# Designing a Minibinder Against NusB: A Guided Tour of Single and Paired Replacements

The target is the transcription antitermination factor NusB from Phycisphaerae, possibly one domain of it. NusB proteins help bacterial RNA polymerase read through termination signals.

Target sequence: MKITRNTSRNALTVLYQLDCGATIDDPDLRSSLDHSDDDDRPAGIGEEGERQLGYDLACSIWMQQKEADENIAALTPEWPTHRQPIIDRNLLRMGWFEITTDRTPPKLAINEAVELAREYSTTQSSLFVNGVLDRIYHGDREAVSDELPTPNADVEG

The site combines helix residues, among them the target's Leu12, Tyr16, Ile87 and Tyr120, with loops around Asp39 to Pro42, Gln84 to Pro85, Ser121 to Thr122 and Asn152 to Glu156. It is greasy in the middle and more polar or charged around the edge.

The binder is a 63-residue minibinder with three helices.

Starting binder sequence: MSEEEEQFKMDFKAYVDFIEEGKSYEKKVIYFKFNGYTKKEAKEQIARLKKYLELRERGEINN

This is the structural model for those sequences.
């Protein structure tokens, strides 16, 4: 699967609709990417393949959004999900999904989310997104070693 | 605090950030569209936020 920036832009377009109350089986959700950007919502961008992949990606992310939000909220107790702008929380969900499912190298996934925050949100949001996703990346690698002593290991602990 | 007040505070924070960053009007509209506003609603919210900032800077309201 080739993930382009347009694929990610299309995924964001679908994610905000889901976040605003659309359901995955809404017949207008996929076709919303095929309309021109006229007045009410961002249109899909790029080629058909990028629109279809973006739709598929967004649906995959959304199916895990509760787990994403739980992991993100644990790192951001001062900023629970409902206090995050919709665009920012969806960028976090996307980055979390790509890092944890190993679909994208983590540094690339973080960079893509940060660049999209610069494009669609504020610079402060891009710094926030970078910080949270960096902790998700390092937490996945490091959290287990701090807690579990090894009974017959050759390390002290 | 009502959900409308929370939403306005969030929107105002973003608006101030965009002003400080020198972001274009078009980029502000895109931000609000991806935060659940129609294009018309985004333009209306930007106008409300601009007026609110002007009133705060003149000392006519507190927050």
């Amino acid at each position: 699967m080739k993930i382009t920036r347009n694929t990610s832009r299309n995924a964001l377009t679908v994610l905000y609709q889901l976040d605003c109350g659309a359901t995955i089986d809404d017949p207008d959700l996929r076709s919303s990417l095929d309309h021109s950007d006229d007045d009410d919502r961002p249109a899909g961008i790029g080629e058909e393949g990028e629109r279809q992949l973006g739709y598929d990606l967004a649906c995959s992310i959304w199916m895990q959004q509760k787990e994403a939000d739980e992991n993100i909220a644990a790192l951001t107790p001062e900023w629970p999900t409902h206090r995050q702008p919709i665009i920012d929380r969806n960028l976090l969900r996307m980055g979390w999904f790509e890092i944890t499912t190993d679909r994208t190298p983590p540094k690339l996934a973080i960079n893509e989310a940060v660049e999209l925050a610069r494009e669609y949100s504020t610079t402060q949001s891009s710094l926030f997104v970078n910080g949270v996703l960096d902790r998700i990346y390092h937490g996945d690698r490091e959290a287990v070693s701090d807690e579990l002593p090894t009974p017959n290991a050759d390390v002290e602990g | 605090m009502s959900e409308e007040e929370e939403q306005f505070k969030m929107d105002f924070k973003a608006y101030v950030d965009f002003i400080e960053e020198g972001k274009s009007y078009e980029k502000k509209v895109i931000y609000f569209k991806f935060n659940g506003y129609t294009k018309k609603e985004a333009k209306e919210q930007i106008a409300r936020l601009k007026k609110y900032l002007e009133l705060r800077e003149r000392g006519e309201i507190n927050n």

In the starting model, the binder's Phe34 and Ile30 on helix 2 lie against greasy target residues, while helix 1 runs past Arg83, Pro85, Thr122 and Thr123. Every structure here, and the direction of every change in binding, comes from computation; no measurement has confirmed any of it. Each mutant below is compared with the baseline, the best design so far.

## 1. D17E/E21Q

What happens when two acidic residues on helix 1 change, Asp17 to Glu and Glu21 to Gln? The mutant is predicted to bind more weakly, so the baseline stays. In the baseline, Asp17 rests against the target's Thr122, and Glu21 hydrogen-bonds to both the side chain and the backbone of Thr123. The mutant has no reliably predicted arrangement. Loss of the negative charge at position 21 may contribute, but the pair cannot be separated here.

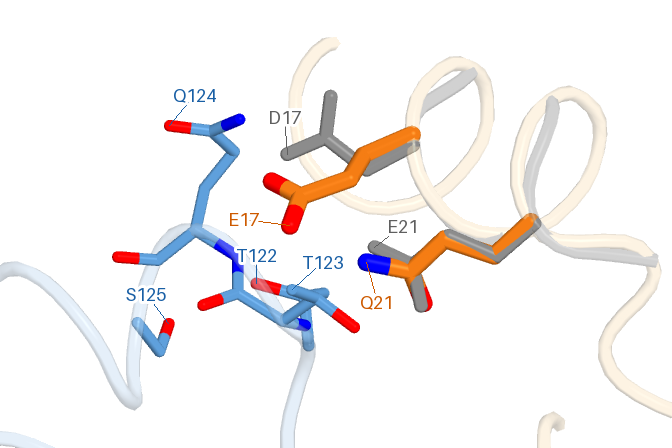
Close-up of D17E/E21Q on the earlier pose, with old side chains gray, new ones orange, and target residues Thr122, Thr123, Gln124 and Ser125 blue. Only one of the repeated predictions is pictured each time, with dashes for its possible hydrogen bonds; the text counts only contacts that most of the models share.

## 2. K23L/Y37I

How does the baseline respond when two loop residues become aliphatic, Lys23 to Leu and Tyr37 to Ile? Computed binding goes down by a large margin, and neither replacement is kept. The Lys23 side chain had hydrogen-bonded to the backbone of the target's Arg118, while Tyr37 only grazed Asp40. No dependable pose emerges for the mutant. Leucine cannot make a side-chain hydrogen bond, which probably hurts, though the share due to Y37I is unknown.

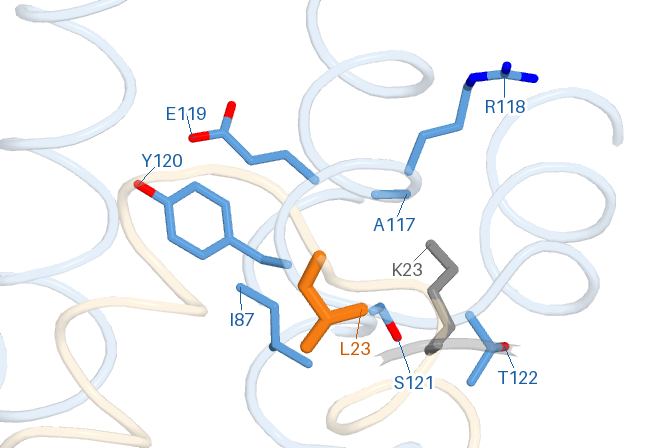
Close-up of K23L on the earlier pose, with target residues including Arg118, Glu119, Tyr120 and Ser121.

## 3. E21G

What if Glu21 on helix 1 is cut back to glycine, with nothing else altered? This single replacement is predicted to be very damaging, and the baseline is unchanged. Glu21 had reached Thr123 on the target through hydrogen bonds to its side chain and backbone. Glycine has no side chain to replace them, a likely reason for the loss, and the model no longer places the binder with confidence.

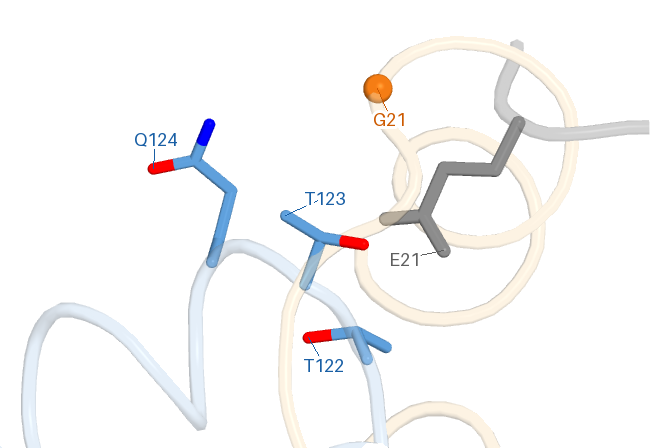
Close-up of E21G on the earlier pose, with target residues Thr122, Thr123 and Gln124.

## 4. F18Y/Y31K

Helix 1 receives Tyr for Phe18 while helix 2 receives Lys for Tyr31; where does that leave binding? Far weaker, according to the prediction, so both replacements are dropped. Phe18 had sat against the target's Ser121 and Thr122, and Tyr31 against Ile87 and Ser121. The mutant's pose is uncertain. Lysine lacks the aromatic ring that tyrosine offered to Ile87, which may matter, but the effect of F18Y cannot be split from it.

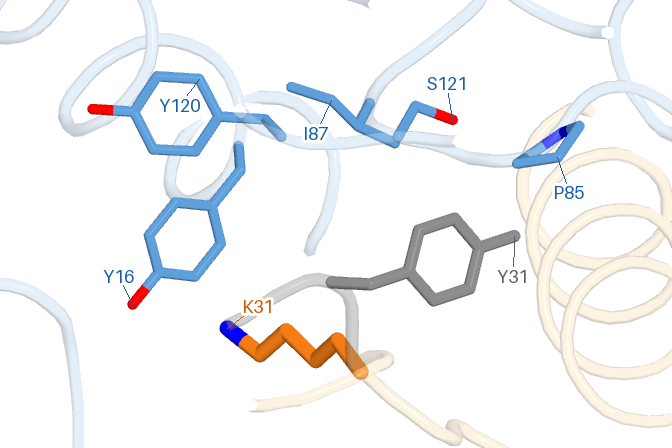
Close-up of Y31K on the earlier pose, with target residues Tyr16, Pro85, Ile87, Tyr120 and Ser121.

## 5. M10Q/K33P

Can Met10 on helix 1 become Gln while Lys33 on helix 2 becomes Pro? The pair is predicted to be strongly harmful, and the baseline carries on without it. Met10 had covered the target's Arg83, Gln84 and Pro85; Lys33 had formed a salt bridge with Asp37 and lain against Arg41 and Pro42. The model finds no trustworthy placement for the mutant. Proline tends to disrupt helices, so K33P is a plausible culprit, though not a proven one.

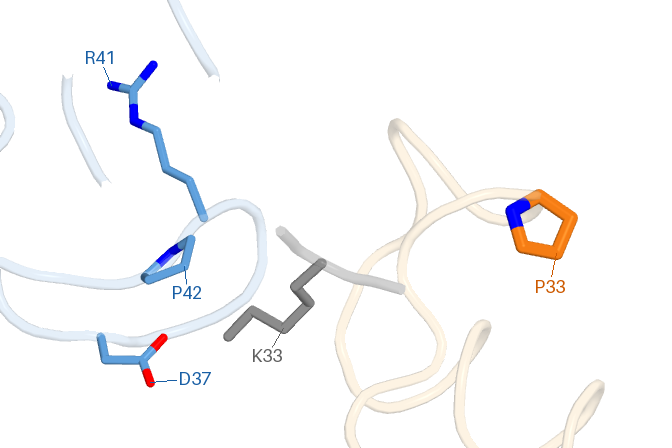
Close-up of K33P on the earlier pose, with target residues Asp37, Arg41 and Pro42.

## 6. E6S/M10N

What do two smaller polar residues do on helix 1, Ser at Glu6 and Asn at Met10? The mutant is predicted to bind more weakly, and the baseline remains. Glu6 had a salt bridge with the target's Arg83, and Met10 lay against Arg83, Gln84 and Pro85. Neither contact can be confirmed in the mutant, whose pose is unclear. Serine carries no charge to pair with Arg83, a likely part of the cost.

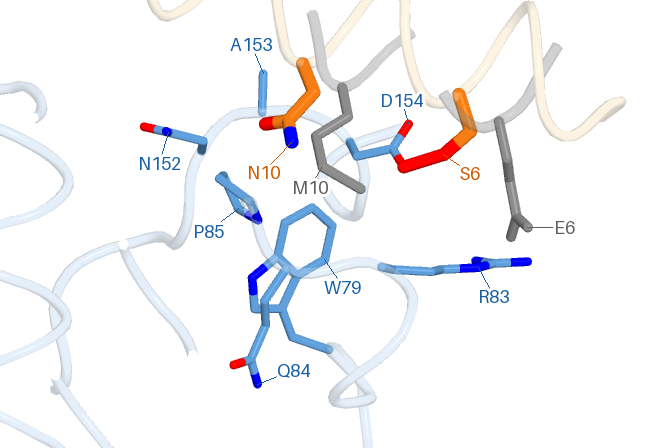
Close-up of E6S/M10N, with target residues including Trp79, Arg83, Gln84 and Pro85.

## 7. A14T/K33M

What changes when Ala14 on helix 1 becomes Thr and Lys33 on helix 2 becomes Met? A large predicted gain: the mutant becomes the new baseline, with both replacements carried forward. Met33 gives up the salt bridge with the target's Asp37 but stays against Arg41 and Pro42, while residue 14 still only brushes Thr122. Elsewhere, Phe34 picks up Arg9 and Thr13, and Met10 loses its contacts. The greasier methionine may suit Pro42 better, but this mutant alone cannot divide the credit.

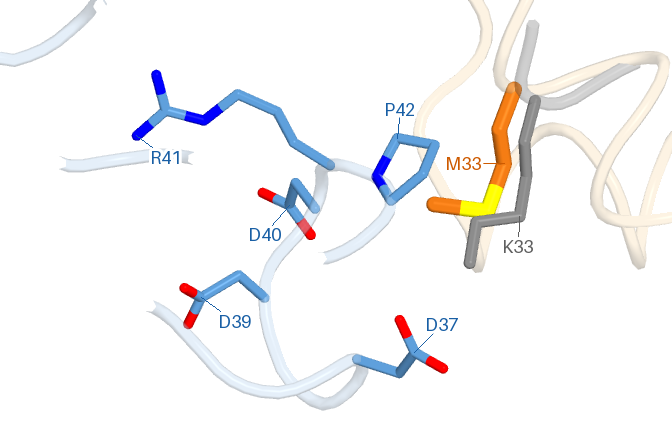
Close-up of K33M, with target residues Asp37, Asp39, Asp40, Arg41 and Pro42.

## 8. K27L

How does helix 2 fare with Leu in place of Lys27? The replacement is predicted to be severely damaging and is not kept. In the baseline, Lys27 forms a salt bridge with the target's Glu119; Leu27 lies against Tyr120 instead. Here the mutant does have contacts to inspect, and the new greasy one evidently does not compensate in the model. Losing the positive charge opposite Glu119 is the likely reason.

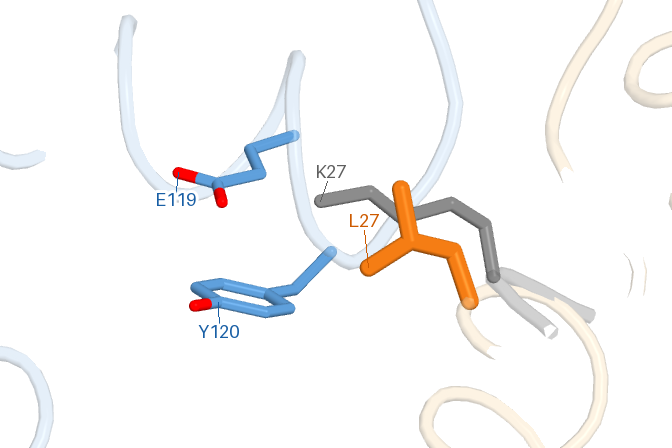
Close-up of K27L, with target residues Glu119 and Tyr120.

## 9. T14A

What if position 14 on helix 1 goes back from Thr to Ala, leaving Met33 in place? The mutant is predicted to bind more tightly and becomes the baseline. Residue 14 grazes the target's Thr122 either way, so its own contacts do not explain the gain. Elsewhere, Met10 regains Pro85 and Ile30 reaches Pro42. Because removing Thr14 helps, the earlier large improvement can now be credited to K33M.

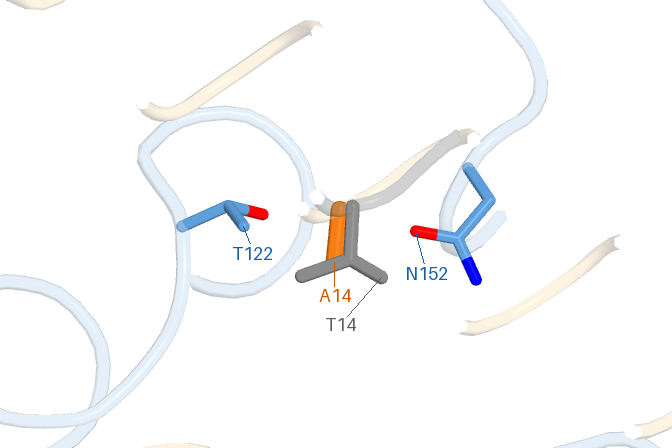
Close-up of T14A, with target residues Thr122 and Asn152.

## 10. D17E/E21R

What follows from lengthening Asp17 to Glu and reversing the charge of Glu21 with Arg? Computed binding falls sharply, and the baseline holds. Glu17 keeps Thr122 and takes up hydrogen bonds to the target's Thr123, while Arg21 turns to the backbone of Arg118. Yet Ile30 loses Pro42, Tyr31 loses Ile87, and Lys23 exchanges the backbone of Ser121 for that of Glu119. The lost greasy contacts may outweigh the new polar ones.

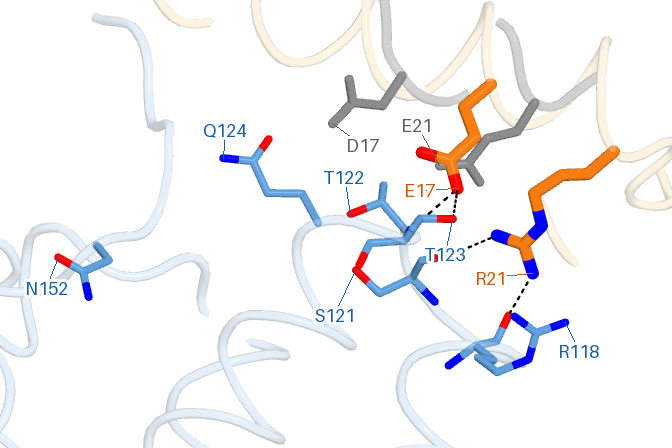
Close-up of D17E/E21R, with target residues including Arg118, Ser121, Thr122 and Thr123.

## 11. K13E/F34S

Lys13 on helix 1 becomes Glu and Phe34 on helix 2 becomes Ser; what is the result? A large predicted loss, with neither replacement retained. Lys13 had rested on the target's Asn152, while Phe34 touched Arg9, Leu12, Thr13, Tyr16, Pro42, Ile87 and Tyr120. The mutant's pose cannot be relied on. Serine is too small and polar to stand in for that aromatic ring, a probable cause, although K13E may add to the harm.

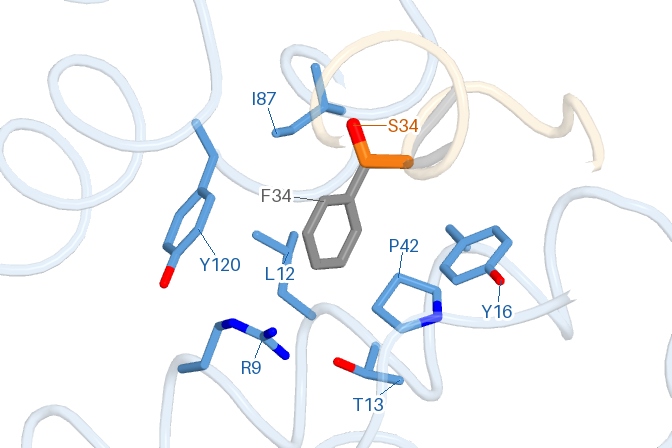
Close-up of F34S on the earlier pose, with target residues including Leu12, Tyr16, Ile87 and Tyr120.

## 12. E6M/G36L

What do two greasy side chains bring, Met at Glu6 on helix 1 and Leu at Gly36 in the loop after helix 2? The mutant is predicted to bind far more weakly, so the baseline stands. Glu6 now makes only slight contact with the target's His82 and Arg83, and Gly36 just touches Tyr16, Cys20 and Ile86. No confident arrangement is found. Leucine's extra bulk at position 36 may be poorly accommodated, but E6M clouds the reading.

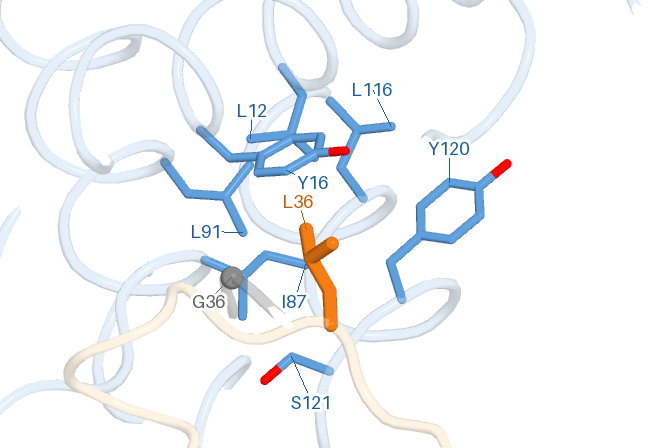
Close-up of G36L on the earlier pose, with target residues including Leu12, Tyr16, Ile87 and Tyr120.

## 13. G36K/Y37H

In the same loop, how do Lys at Gly36 and His at Tyr37 behave together? They are predicted to be highly damaging, and the loop keeps its baseline sequence. Gly36 lies lightly by the target's Tyr16, Cys20 and Ile86, and Tyr37 by Asp40. The mutant again lacks a convincing pose. A long, charged lysine beside largely greasy neighbors is a plausible problem, with the part played by Y37H unresolved.

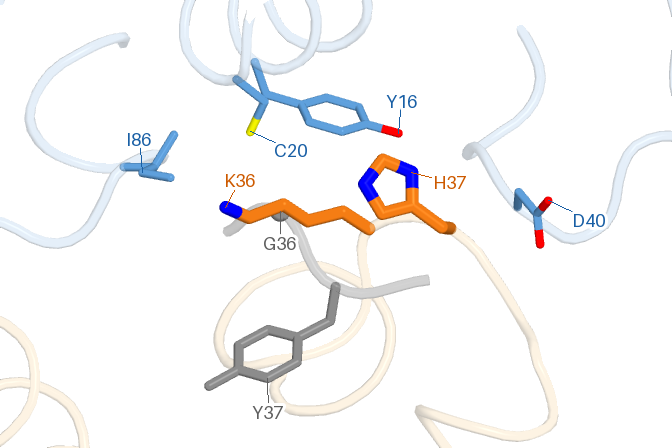
Close-up of G36K/Y37H on the earlier pose, with target residues Tyr16, Cys20, Asp40 and Ile86.

## 14. N35F/R48K

What if Asn35 on helix 2 becomes Phe, and Arg48 on helix 3 becomes Lys? Computed binding goes down steeply, and both are set aside. Asn35 had hydrogen-bonded to the backbone of the target's Ile86 and Ile87. Phe35 instead touches Leu12, Thr13, Tyr16, Ile87 and Tyr120, but the whole pose shifts: Phe18 loses Ser121 and Thr122, and Glu21 loses the backbone of Thr123. Phenylalanine's size and inability to replace the side-chain hydrogen bonds may explain this; residue 48 has no steady contact before or after.

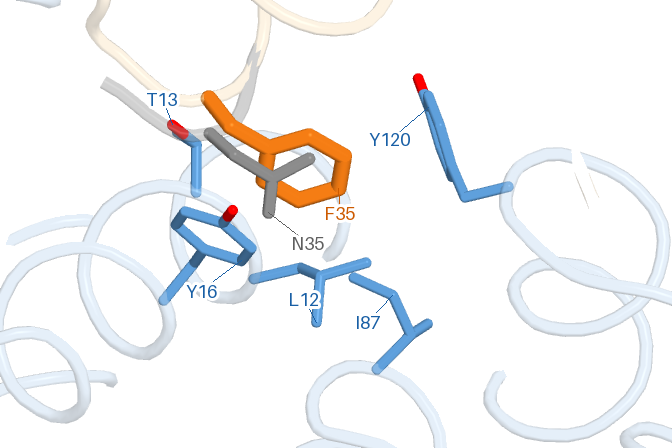
Close-up of N35F, with the old binder laid onto the new pose and target residues Leu12, Thr13, Tyr16, Ile87 and Tyr120.

## 15. A14S

Does Ser suit position 14 on helix 1 in place of Ala? It is predicted to be very harmful, and Ala14 stays. The alanine barely contacts the target's Thr122, and the serine mutant has no well-defined pose, so contacts say little about the size of the drop. One inference fits both Ser and the earlier Thr: an added hydroxyl is unwelcome here.

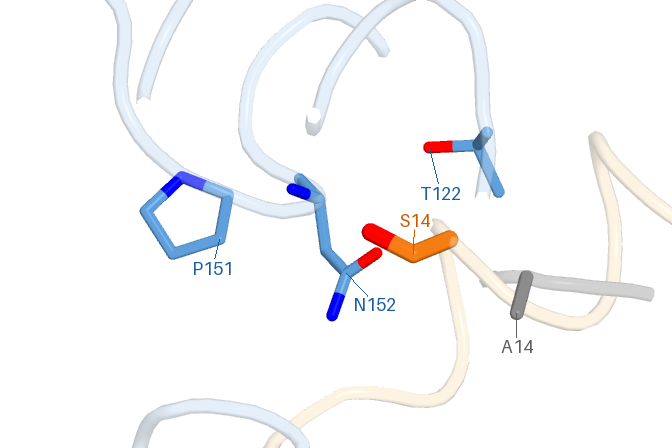
Close-up of A14S on the earlier pose, with target residues Thr122, Pro151 and Asn152.

## 16. G36W

And if Gly36 alone becomes Trp, the bulkiest side chain? The mutant is predicted to bind much more weakly, leaving the baseline intact. Glycine sits lightly near the target's Tyr16, Cys20 and Ile86, and the model cannot place the tryptophan version securely. With no second replacement to share the blame, size is the likeliest explanation.

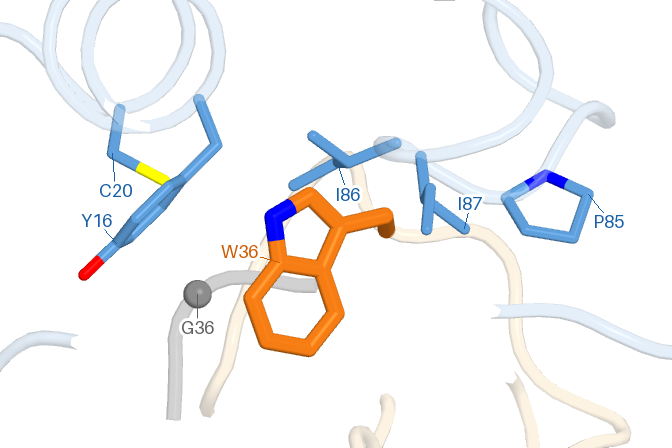
Close-up of G36W on the earlier pose, with target residues Tyr16, Cys20, Pro85, Ile86 and Ile87.

## 17. K13R/D17A

What happens on helix 1 when Lys13 becomes Arg and Asp17 becomes Ala? The pair is predicted to be advantageous, and both replacements enter the new baseline. Arg13 keeps the contact with the target's Asn152 and adds a hydrogen bond to its backbone; Ala17 still rests on Thr122 without a charge. The new hydrogen bond may help, but the two effects are not separated.

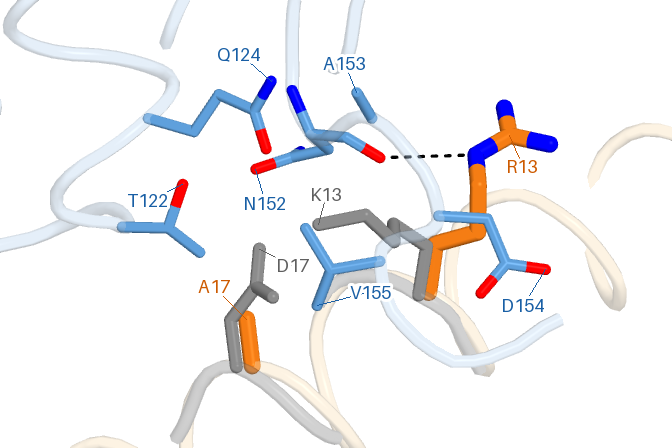
Close-up of K13R/D17A, with target residues including Thr122, Asn152, Ala153 and Asp154.

## 18. M10Y/E20R

How does helix 1 take Tyr at Met10 and Arg at Glu20? Poorly: a large predicted loss, and the baseline is kept. Met10 had lain against the target's Arg83 and Pro85, whereas Tyr10 hydrogen-bonds to Arg83 and no longer covers Pro85. That lost greasy contact may contribute. Residue 20 has no steady contact in either design, so any effect of E20R is unexplained.

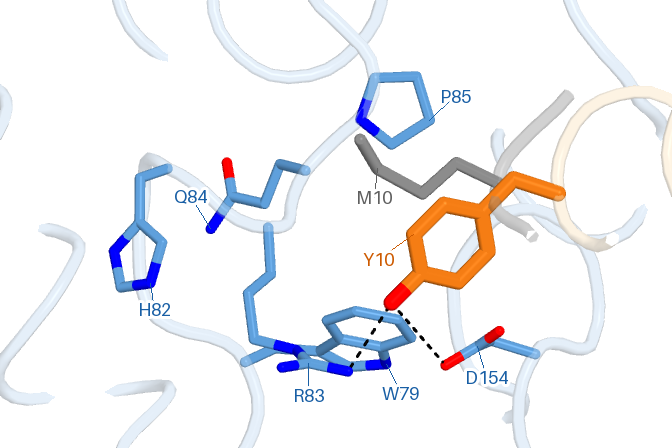
Close-up of M10Y, with target residues including His82, Arg83, Gln84 and Pro85.

## The design that comes out on top

The best design overall is the K13R/D17A mutant, which also carries K33M. It is predicted to bind far more tightly than the starting design, with a confident modelled interface.

Final binder sequence: MSEEEEQFKMDFRAYVAFIEEGKSYEKKVIYFMFNGYTKKEAKEQIARLKKYLELRERGEINN

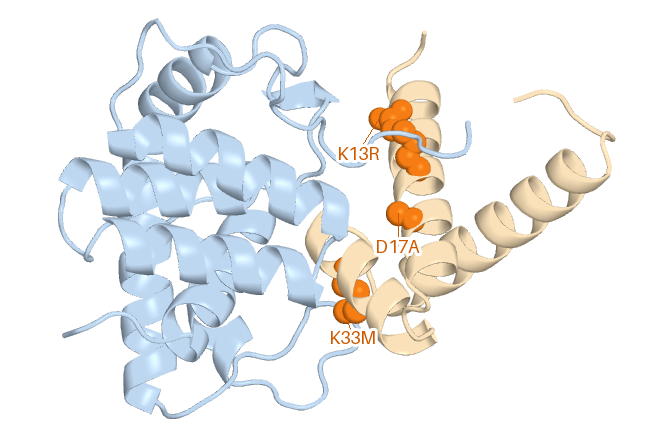
The whole final complex, with the target pale blue, the binder pale orange, and the side chains that differ from the start as orange spheres.

## What this target wants from a binder

The predictions favor a greasy center on helix 2. Phe34 has the widest contact, reaching the target's Leu12, Tyr16, Ile87 and Tyr120, and a large aromatic seems right there, though its loss was tested only alongside K13E. Ile30 and Tyr31 support it. Met33 against Arg41 and Pro42 is the clearest gain, while proline fared badly there in a pair.

Around that center, particular polar groups count. Glu21 should stay: glycine alone is predicted to be very damaging, and Gln and Arg also lost in pairs. Lys27 should keep its positive charge opposite Glu119. Asn35 and Lys23 appear valuable for side-chain hydrogen bonds to the target's backbone, but each was tested only in a pair.

Small residues matter too. Position 14 favors Ala over Ser or Thr, and position 36 favors Gly, with Trp harmful alone and Leu and Lys harmful in pairs. At position 10, Met outlasted Gln, Asn and Tyr, always in company with another change. Arg13 and Ala17 look favorable together, with their separate shares unknown.

What to avoid, then, is bulk at Gly36, hydroxyls at Ala14, and the loss of charge at Glu21 or Lys27. New contacts alone are a poor guide: several mutants gained some and were still predicted to bind more weakly.